Client: The target is an amidohydrolase-related domain-containing protein from Chloroflexota.

Target sequence: MVIDFHTHIFPPQIKKNRRKYIDSDPCFAILYSEKDAKLATADELIDSMDKAGIGISVIANYGWTTHELCVETNDYILESIARYPDRLVGFCAVQPNSCEAAITEIERCARGGIKGVGELRPDMQLFDFSDGEIMEPLIETVRKHKLILLTHASEPVGHGYPGKGSITPDVLYPFITSFPDLTIVCAHWGGGLPFYALMPEVKEAMRNVFFDTAASPFLYTPQVYSQVIQLVGADRILFGTDYPLLAQSRLLEEINSADLPEEARELILSGNARRLLGIET

Starting minibinder: SLKERVKALIKELMRIADKSKNPKLKRAIIQVLKAYLEIVNKTDDEKLIEYFLKLLERLYKRYIKKKSFFS

Predicted structure:
């Protein structure tokens, strides 16, 4: 069973009224102002999964600026996992600057069956991982409910594009070391963070860190799979597509055509996600 | 006005970011601040503008304390 660890869905009211949300949320405006930018509902994601042969998808939420938009879209995540309990696993959005409201929202979503918090966008939501006053209580709640934290990540080099952001390895590493018992997924190959695993202290600090493959064809050649496996191990890599940005079948074809050991491919496509999400074999 | 106050803060943060010696951080921060400014220019929702002001004031205070937008 293939598990896609990084997808996005949006409620129909956002899909139908895109301009309203573009005009009220900076992150959404940066990423979705182009007419051709795709938004998908839960039902459209299920159709994509059936066509691509994907058994389970993690539905990450989004870097919404306001607490109210986090709650509105978390309601849709909660509805979607209740409707498709064997196909969808939910992550909730929060605005950490909302302090107690963010904590209350994580607890509400955890009671509703979410398994993580993400995709966090510190740069766009204007919060700082090093801000202990807001981050320490929030992370304690994440740990209490055994949730996975999913954060956006990007490379400090290479070409610019809308929404690349500034959550680079030098931002991620201090956060990781501050919370060594937290399960953290750094999206998009961690913005290159795995390449520092040649430094022994960095590799040790990342013992609870995972990297997803979301958007990989736009970022790296396919050699990234074998190179990162050698550096951090196949047990640290999660297959994720960033659907609907990329078709789920496109990423599947890329990893299946890569010359990888069968055991490594099984871990990346399924075994690692099953272990993290508590899904029985 | 609240709107003019938020615009002034955004423009000050953009001026600070424009002087950064880190070109990738500069570009990323300015893109985000431009998105906030565009929304503030268009909206009549005073609660939204007040929400943005609180976020931007917290960002400015961290810059003054750390001499950095993000650590």
């Amino acid at each position: 069973m293939v598990i896609d660890f990084h997808t996005h869905i949006f409620p129909p009211q956002i899909k139908k009224n895109r301009r309203k949300y573009i005009d009220s949320d900076p992150c959404f405006a940066i990423l979705y102002s182009e007419k051709d930018a795709k938004l998908a509902t839960a039902d459209e994601l299920i159709d994509s999964m059936d066509k691509a042969g994907i058994g389970i998808s993690v539905i990450a939420n989004y870097g919404w600026t306001t607490h109210e938009l986090c709650v509105e879209t978390n309601d849709y995540i909660l509805e979607s996992i209740a409707r498709y309990p064997d196909r969808l696993v939910g992550f909730c959005a929060v605005q950490p600057n909302s302090c107690e409201a963010a904590i209350t929202e994580i607890e509400r979503c955890a009671r509703g069956g979410i398994k993580g918090v993400g995709e966090l966008r510190p740069d766009m939501q204007l919060f700082d991982f090093s801000d202990g006053e807001i981050m320490e209580p929030l992370i304690e709640t994440v740990r209490k409910h055994k949730l996975i934290l999913l954060t956006h990540a990007s490379e400090p080099v290479g070409h610019g594009y809308p929404g690349k952001g500034s959550i680079t390895p030098d931002v991620l590493y201090p956060f990781i070391t501050s919370f060594p018992d937290l399960t953290i997924v750094c999206a998009h190959w961690g913005g290159g963070l795995p390449f520092y695993a040649l430094m022994p202290e960095v590799k040790e600090a990342m013992r609870n860190v995972f990297f997803d493959t979301a958007a990989s064809p736009f970022l790296y050649t396919p050699q990234v799979y074998s190179q990162v496996i050698q550096l951090v191990g196949a047990d640290r890599i999660l297959f994720g597509t960033d659907y609907p940005l990329l078709a789920q079948s496109r990423l599947l074809e890329e990893i299946n055509s890569a010359d990888l050991p069968e055991e490594a491919r099984e871990l990346i496509l399924s075994g690692n996600a099953r272990r993290l999400l508590g899904i029985e074999t | 006005s609240l709107k003019e106050r938020v615009k002034a803060l955004i423009k000050e943060l953009m001026r600070i970011a424009d002087k950064s010696k880190n070109p990738k951080l500069k570009r990323a921060i300015i893109q985000v601040l431009k998105a906030y400014l565009e929304i503030v220019n268009k909206t009549d929702d005073e609660k939204l503008i007040e929400y943005f002001l609180k976020l931007l004031e917290r960002l400015y205070k961290r810059y003054i304390k750390k001499k950095s937008f993000f650590s």

Consultant: All structures and binding effects here are computed, not measured.

Client: Is a first round of A28V, L59V and K66R expected to enhance or reduce affinity? Binder Ala28 rests on target Gly165 and Ser166, Leu59 grazes target Leu126, and Lys66 hydrogen-bonds to target Ser130.

Consultant: It is expected to enhance it, so this becomes the baseline. On the target, Asp123 and Gly165 meet the valine at 28, Leu126 meets the one at 59, and Asp131 forms a salt bridge with the arginine. Snugger packing and charge pairing may both contribute.

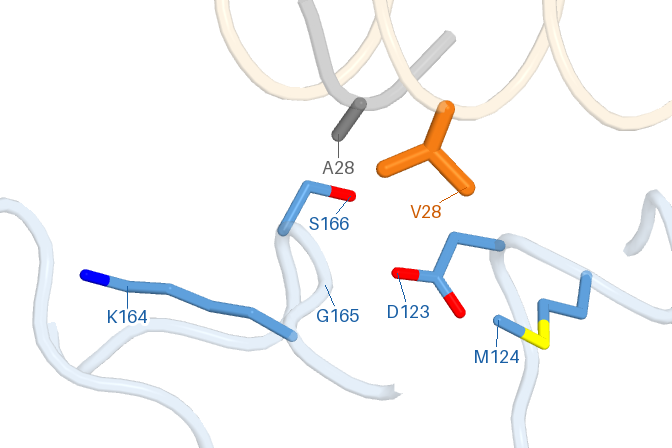
A28V near target Asp123 and Gly165, with the old side chain gray, the new one orange and target residues blue. Throughout, dashed lines are the polar contacts of just the one model drawn; some don't hold up in repeat predictions, and the text doesn't count them.

Client: Would you expect I29K, F52V, R58Y and Y63F to loosen the hold? The first three positions touch target Asp123 and Leu126, Pro26, and Asn97 respectively; the last has no stable partner.

Consultant: Yes, the predicted hold loosens greatly. Binder Lys29 and Val52 lose contact, though Tyr58 lies against target Asn97, Cys99 and Ile134. Losing two hydrophobic contacts is a plausible cause.

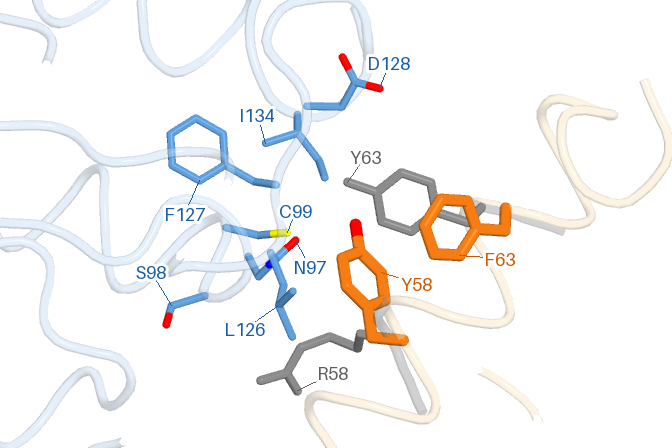
R58Y and Y63F, with target Asn97, Cys99 and Ile134.

Client: Is the variant with V28L, Y36S, L55Q and R58T predicted to bind better or worse than the baseline? Besides the contacts at 28 and 58, binder Tyr36 covers target Pro26, Thr65 and Leu126, and Leu55 meets target Gln95 and Asn97.

Consultant: Worse, by prediction. Binder Leu28 adds target Met124, Ser36 only skims target Pro26, and Gln55 shifts to target Thr66. Altered packing along both helices may be responsible, but no edit is isolated.

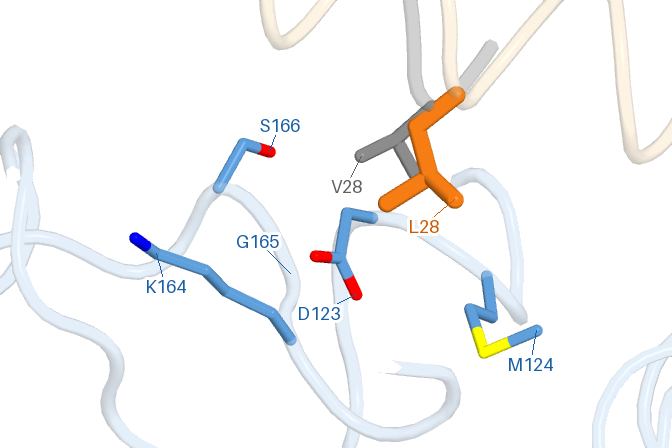
V28L beside target Asp123, Met124 and Gly165.

Client: Could L25R, V28S and Y63Q weaken the modelled interaction? Binder Leu25 and Val28, on helix 2, sit against target Ser166, Gly165 and Asp123.

Consultant: Yes, it is predicted to weaken sharply. The binder adopts a different pose, its Arg25 pairing with target Asp131 and Glu133. Replacing two nonpolar side chains probably undermines the original seating.

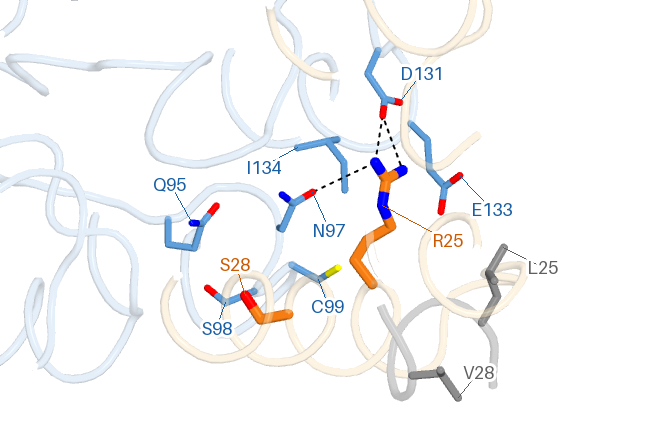
L25R and V28S near target Asn97, Asp131 and Glu133, with the old binder overlaid on the new pose.

Client: Do Y36F, R62Y, Y63F and S68Y improve on the baseline? Binder Arg62 forms salt bridges with target Asp131 and Glu133, and Ser68 brushes target Asp128.

Consultant: No, predicted binding is on a par. Binder Phe36 keeps the tyrosine's packing, and Tyr62 hydrogen-bonds to target Asp128. Binder Arg58 takes over both salt bridges, which may compensate.

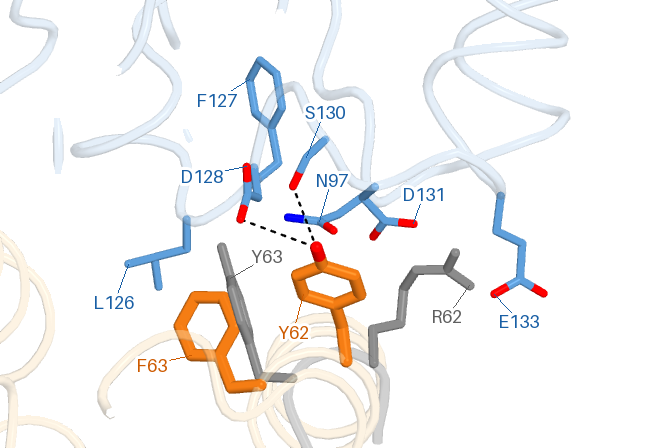
R62Y and Y63F, with target Asp128, Asp131 and Glu133.

Client: Are I39A, R62D and R66H expected to raise or lower affinity? Binder Ile39 spans target Asp23 through Pro26, and both arginines pair with target Asp131.

Consultant: They are expected to lower it. Binder Ala39 reaches only target Pro26, His66 disengages, and Asp62 sits near target Asp131. Trading attraction for repulsion likely hurts, perhaps alongside the lost packing.

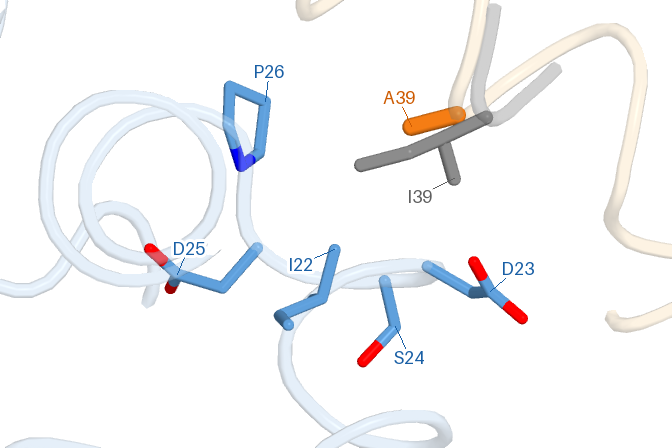
I39A beside target Asp23 through Pro26.

Client: Would you expect K24R, K34Y and S68G to loosen the hold? Binder Lys24 touches target Pro156 and Ser166; the other two make little or no contact.

Consultant: No, the modelled hold is unchanged. Binder Arg24 loses a hydrogen bond but adds target Thr168, possibly an even trade, while Tyr34 and Gly68 stay peripheral.

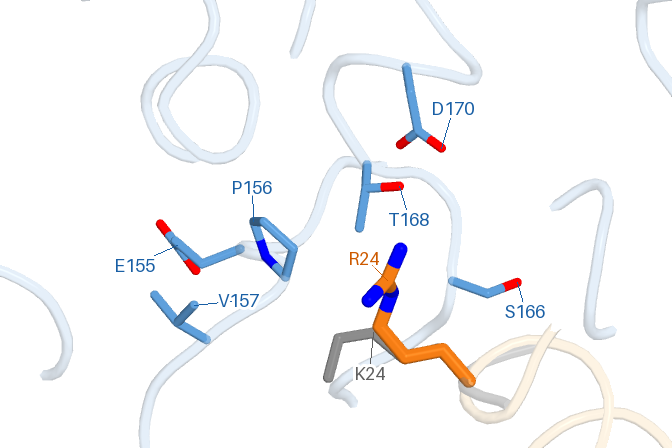
K24R near target Pro156, Ser166 and Thr168.

Client: Is the variant with R27E, Q31M, F52H and R58N predicted to bind better or worse? The arginines hydrogen-bond to the target backbone at Lys164 and Asn97, while binder Gln31 and Phe52 lean on target Ile30 and Pro26.

Consultant: Neither; the prediction is about the same. Both bonds go, suggesting they are dispensable. Binder Met31 keeps target Ile30, and His52 bonds to the backbone of target Ser24, perhaps offsetting its lost packing.

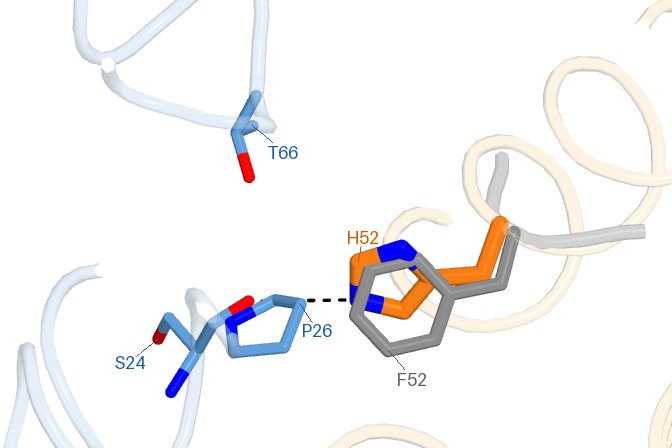
F52H with target Ser24, Pro26 and Thr66.

Client: Could V28G, L56F and R62K weaken the modelled interaction? Binder Val28 rests on target Asp123 and Gly165, Leu56 grazes target Leu126, and Arg62 holds its two salt bridges.

Consultant: Yes, weaker binding is predicted. Binder Lys62 keeps both bridges and Phe56 presses on target Leu126, but Gly28 loses contact. That points to the missing valine, and glycine can also destabilize helices.

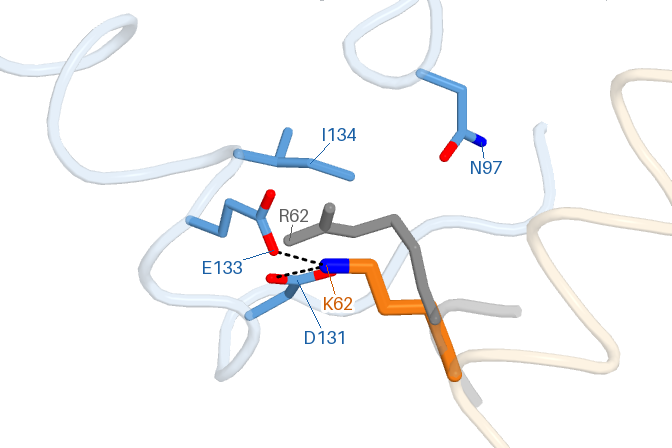
R62K beside target Asp131 and Glu133.

Client: Against the baseline, do Q31M, Y51N, L55N and R66S improve predicted binding? In order, the old residues touch target Ile30; Thr66 and His67; Gln95 and Asn97; and Ser130 and Asp131.

Consultant: No, computed binding is comparable. The methionine keeps its partner, the asparagines make only glancing contact, and the serine detaches. The contacts don't explain why this costs so little.

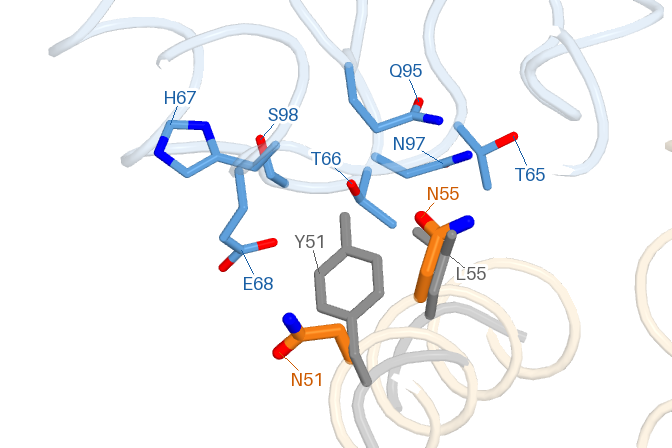
Y51N and L55N near target Thr66, Glu68, Gln95 and Asn97.

Client: Are K24M, L25T and I39N expected to enhance or reduce affinity? The first two positions share target Ser166, and the isoleucine lies along target Asp23 through Pro26.

Consultant: Neither is expected. Binder Met24 spreads onto target Lys164 and Thr168, Thr25 nearly lets go, and Asn39 retains target Asp23 and Pro26. Gains may balance losses.

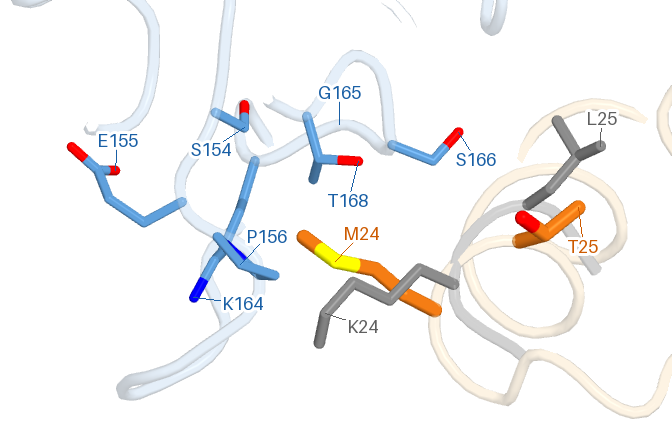
K24M and L25T near target Pro156, Lys164 and Ser166.

Client: Would you expect Y36A, Y51Q, R58N and S71N to loosen the hold? Binder Tyr36 covers target Pro26, Thr65 and Leu126, Tyr51 and Arg58 bond to the target backbone at His67 and Asn97, and the serine is free.

Consultant: No, the predicted hold tightens, making this the baseline. Binder Gln51 meets target Glu68, Asn58 keeps the backbone bond, Asn71 brushes target Asp128, and Leu55 gains target Thr65. Binder Ala36 hardly reaches the target, so the ring seems unnecessary here. The contacts don't clearly explain the gain.

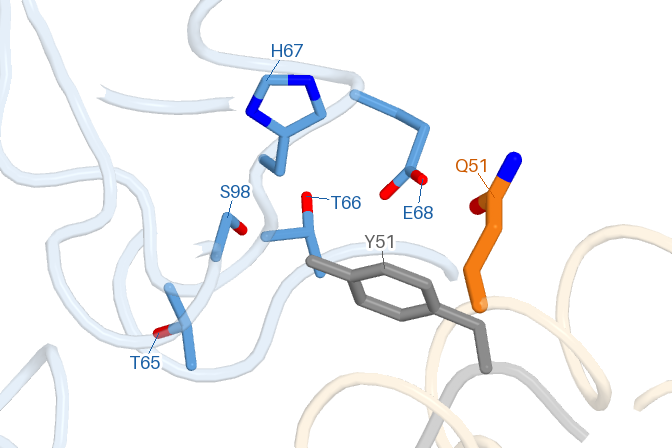
Y51Q beside target Thr66, His67 and Glu68.

Client: Is the variant with K24L, Q31M and F70H predicted to bind better or worse than this baseline? In order, the old residues contact target Pro156 and Ser166; Ile30; and Leu126 through Asp128.

Consultant: About the same, by prediction. Binder Leu24 and Met31 keep those partners, and His70 swaps packing for a backbone hydrogen bond to target Asp128, possibly of similar worth.

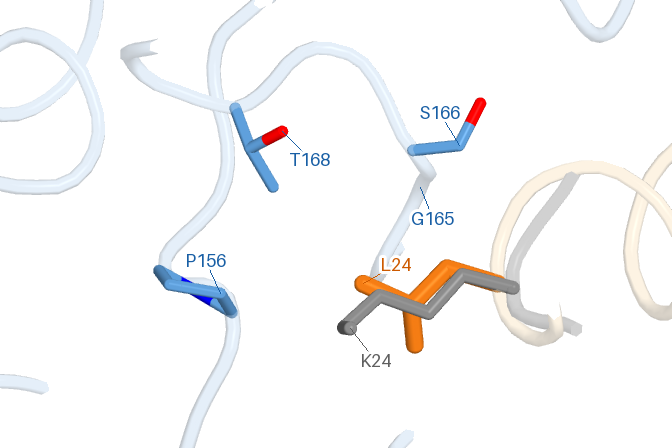
K24L near target Pro156 and Ser166.

Client: Could K24R, Q31M and A36F weaken the modelled interaction? The first two start from those same contacts, and binder Ala36 skims target Pro26.

Consultant: Unlikely; it is predicted to stay similar. Binder Arg24 adds target Thr168, and Phe36 restores packing against target Pro26, Thr65 and Leu126, again suggesting that a ring there is optional.

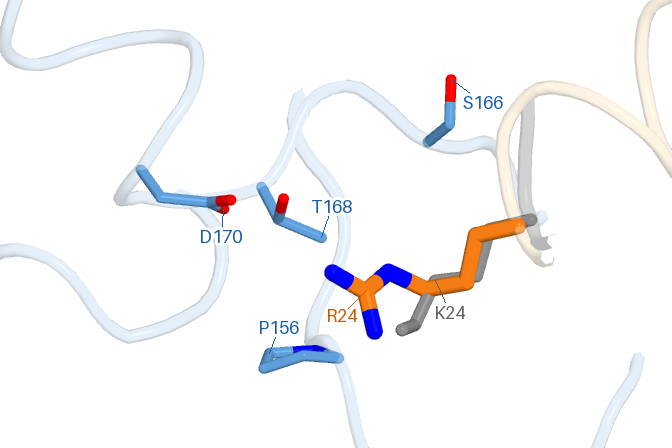
K24R with target Pro156, Ser166 and Thr168.

Client: Which design is best overall?

Consultant: The one carrying A28V, L59V and K66R plus Y36A, Y51Q, R58N and S71N. It is predicted to bind better than the start, with a confidently modelled interface.

Final sequence: SLKERVKALIKELMRIADKSKNPKLKRVIIQVLKAALEIVNKTDDEKLIEQFLKLLENVYKRYIKRKSFFN

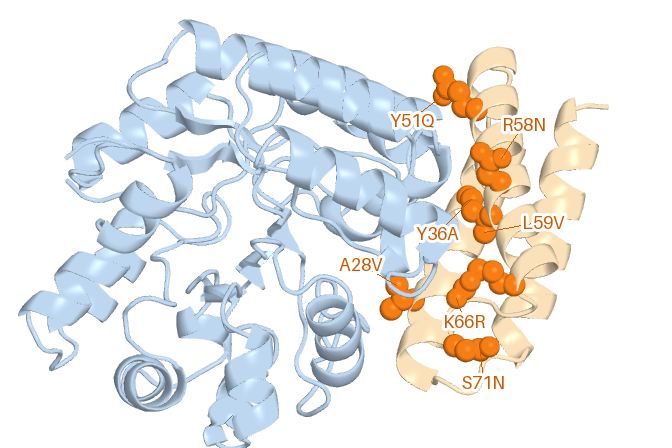
The final complex, with the target pale blue, the binder pale orange and side chains changed from the start as orange spheres.

Client: What does this target want from a binder?

Consultant: Edits come in groups, so single positions remain inferences. On binder helix 2, the predictions favor nonpolar Leu25, Val28, Ile29 and Val32 against target Asp123, Met124, Leu126, Gly165 and Ser166. Binder Ile39 and Phe52 cover target Pro26, though asparagine and histidine respectively appear tolerated. On helix 3, the predictions favor positive residues such as Arg62 and Arg66 facing target Asp128, Asp131 and Glu133, although neither arginine seems essential alone. Binder positions 24, 31 and 36 look permissive.

The predictions disfavor designs with glycine, serine or leucine at 28, lysine at 29 together with valine at 52, or aspartate at 62 facing the target's acidic patch.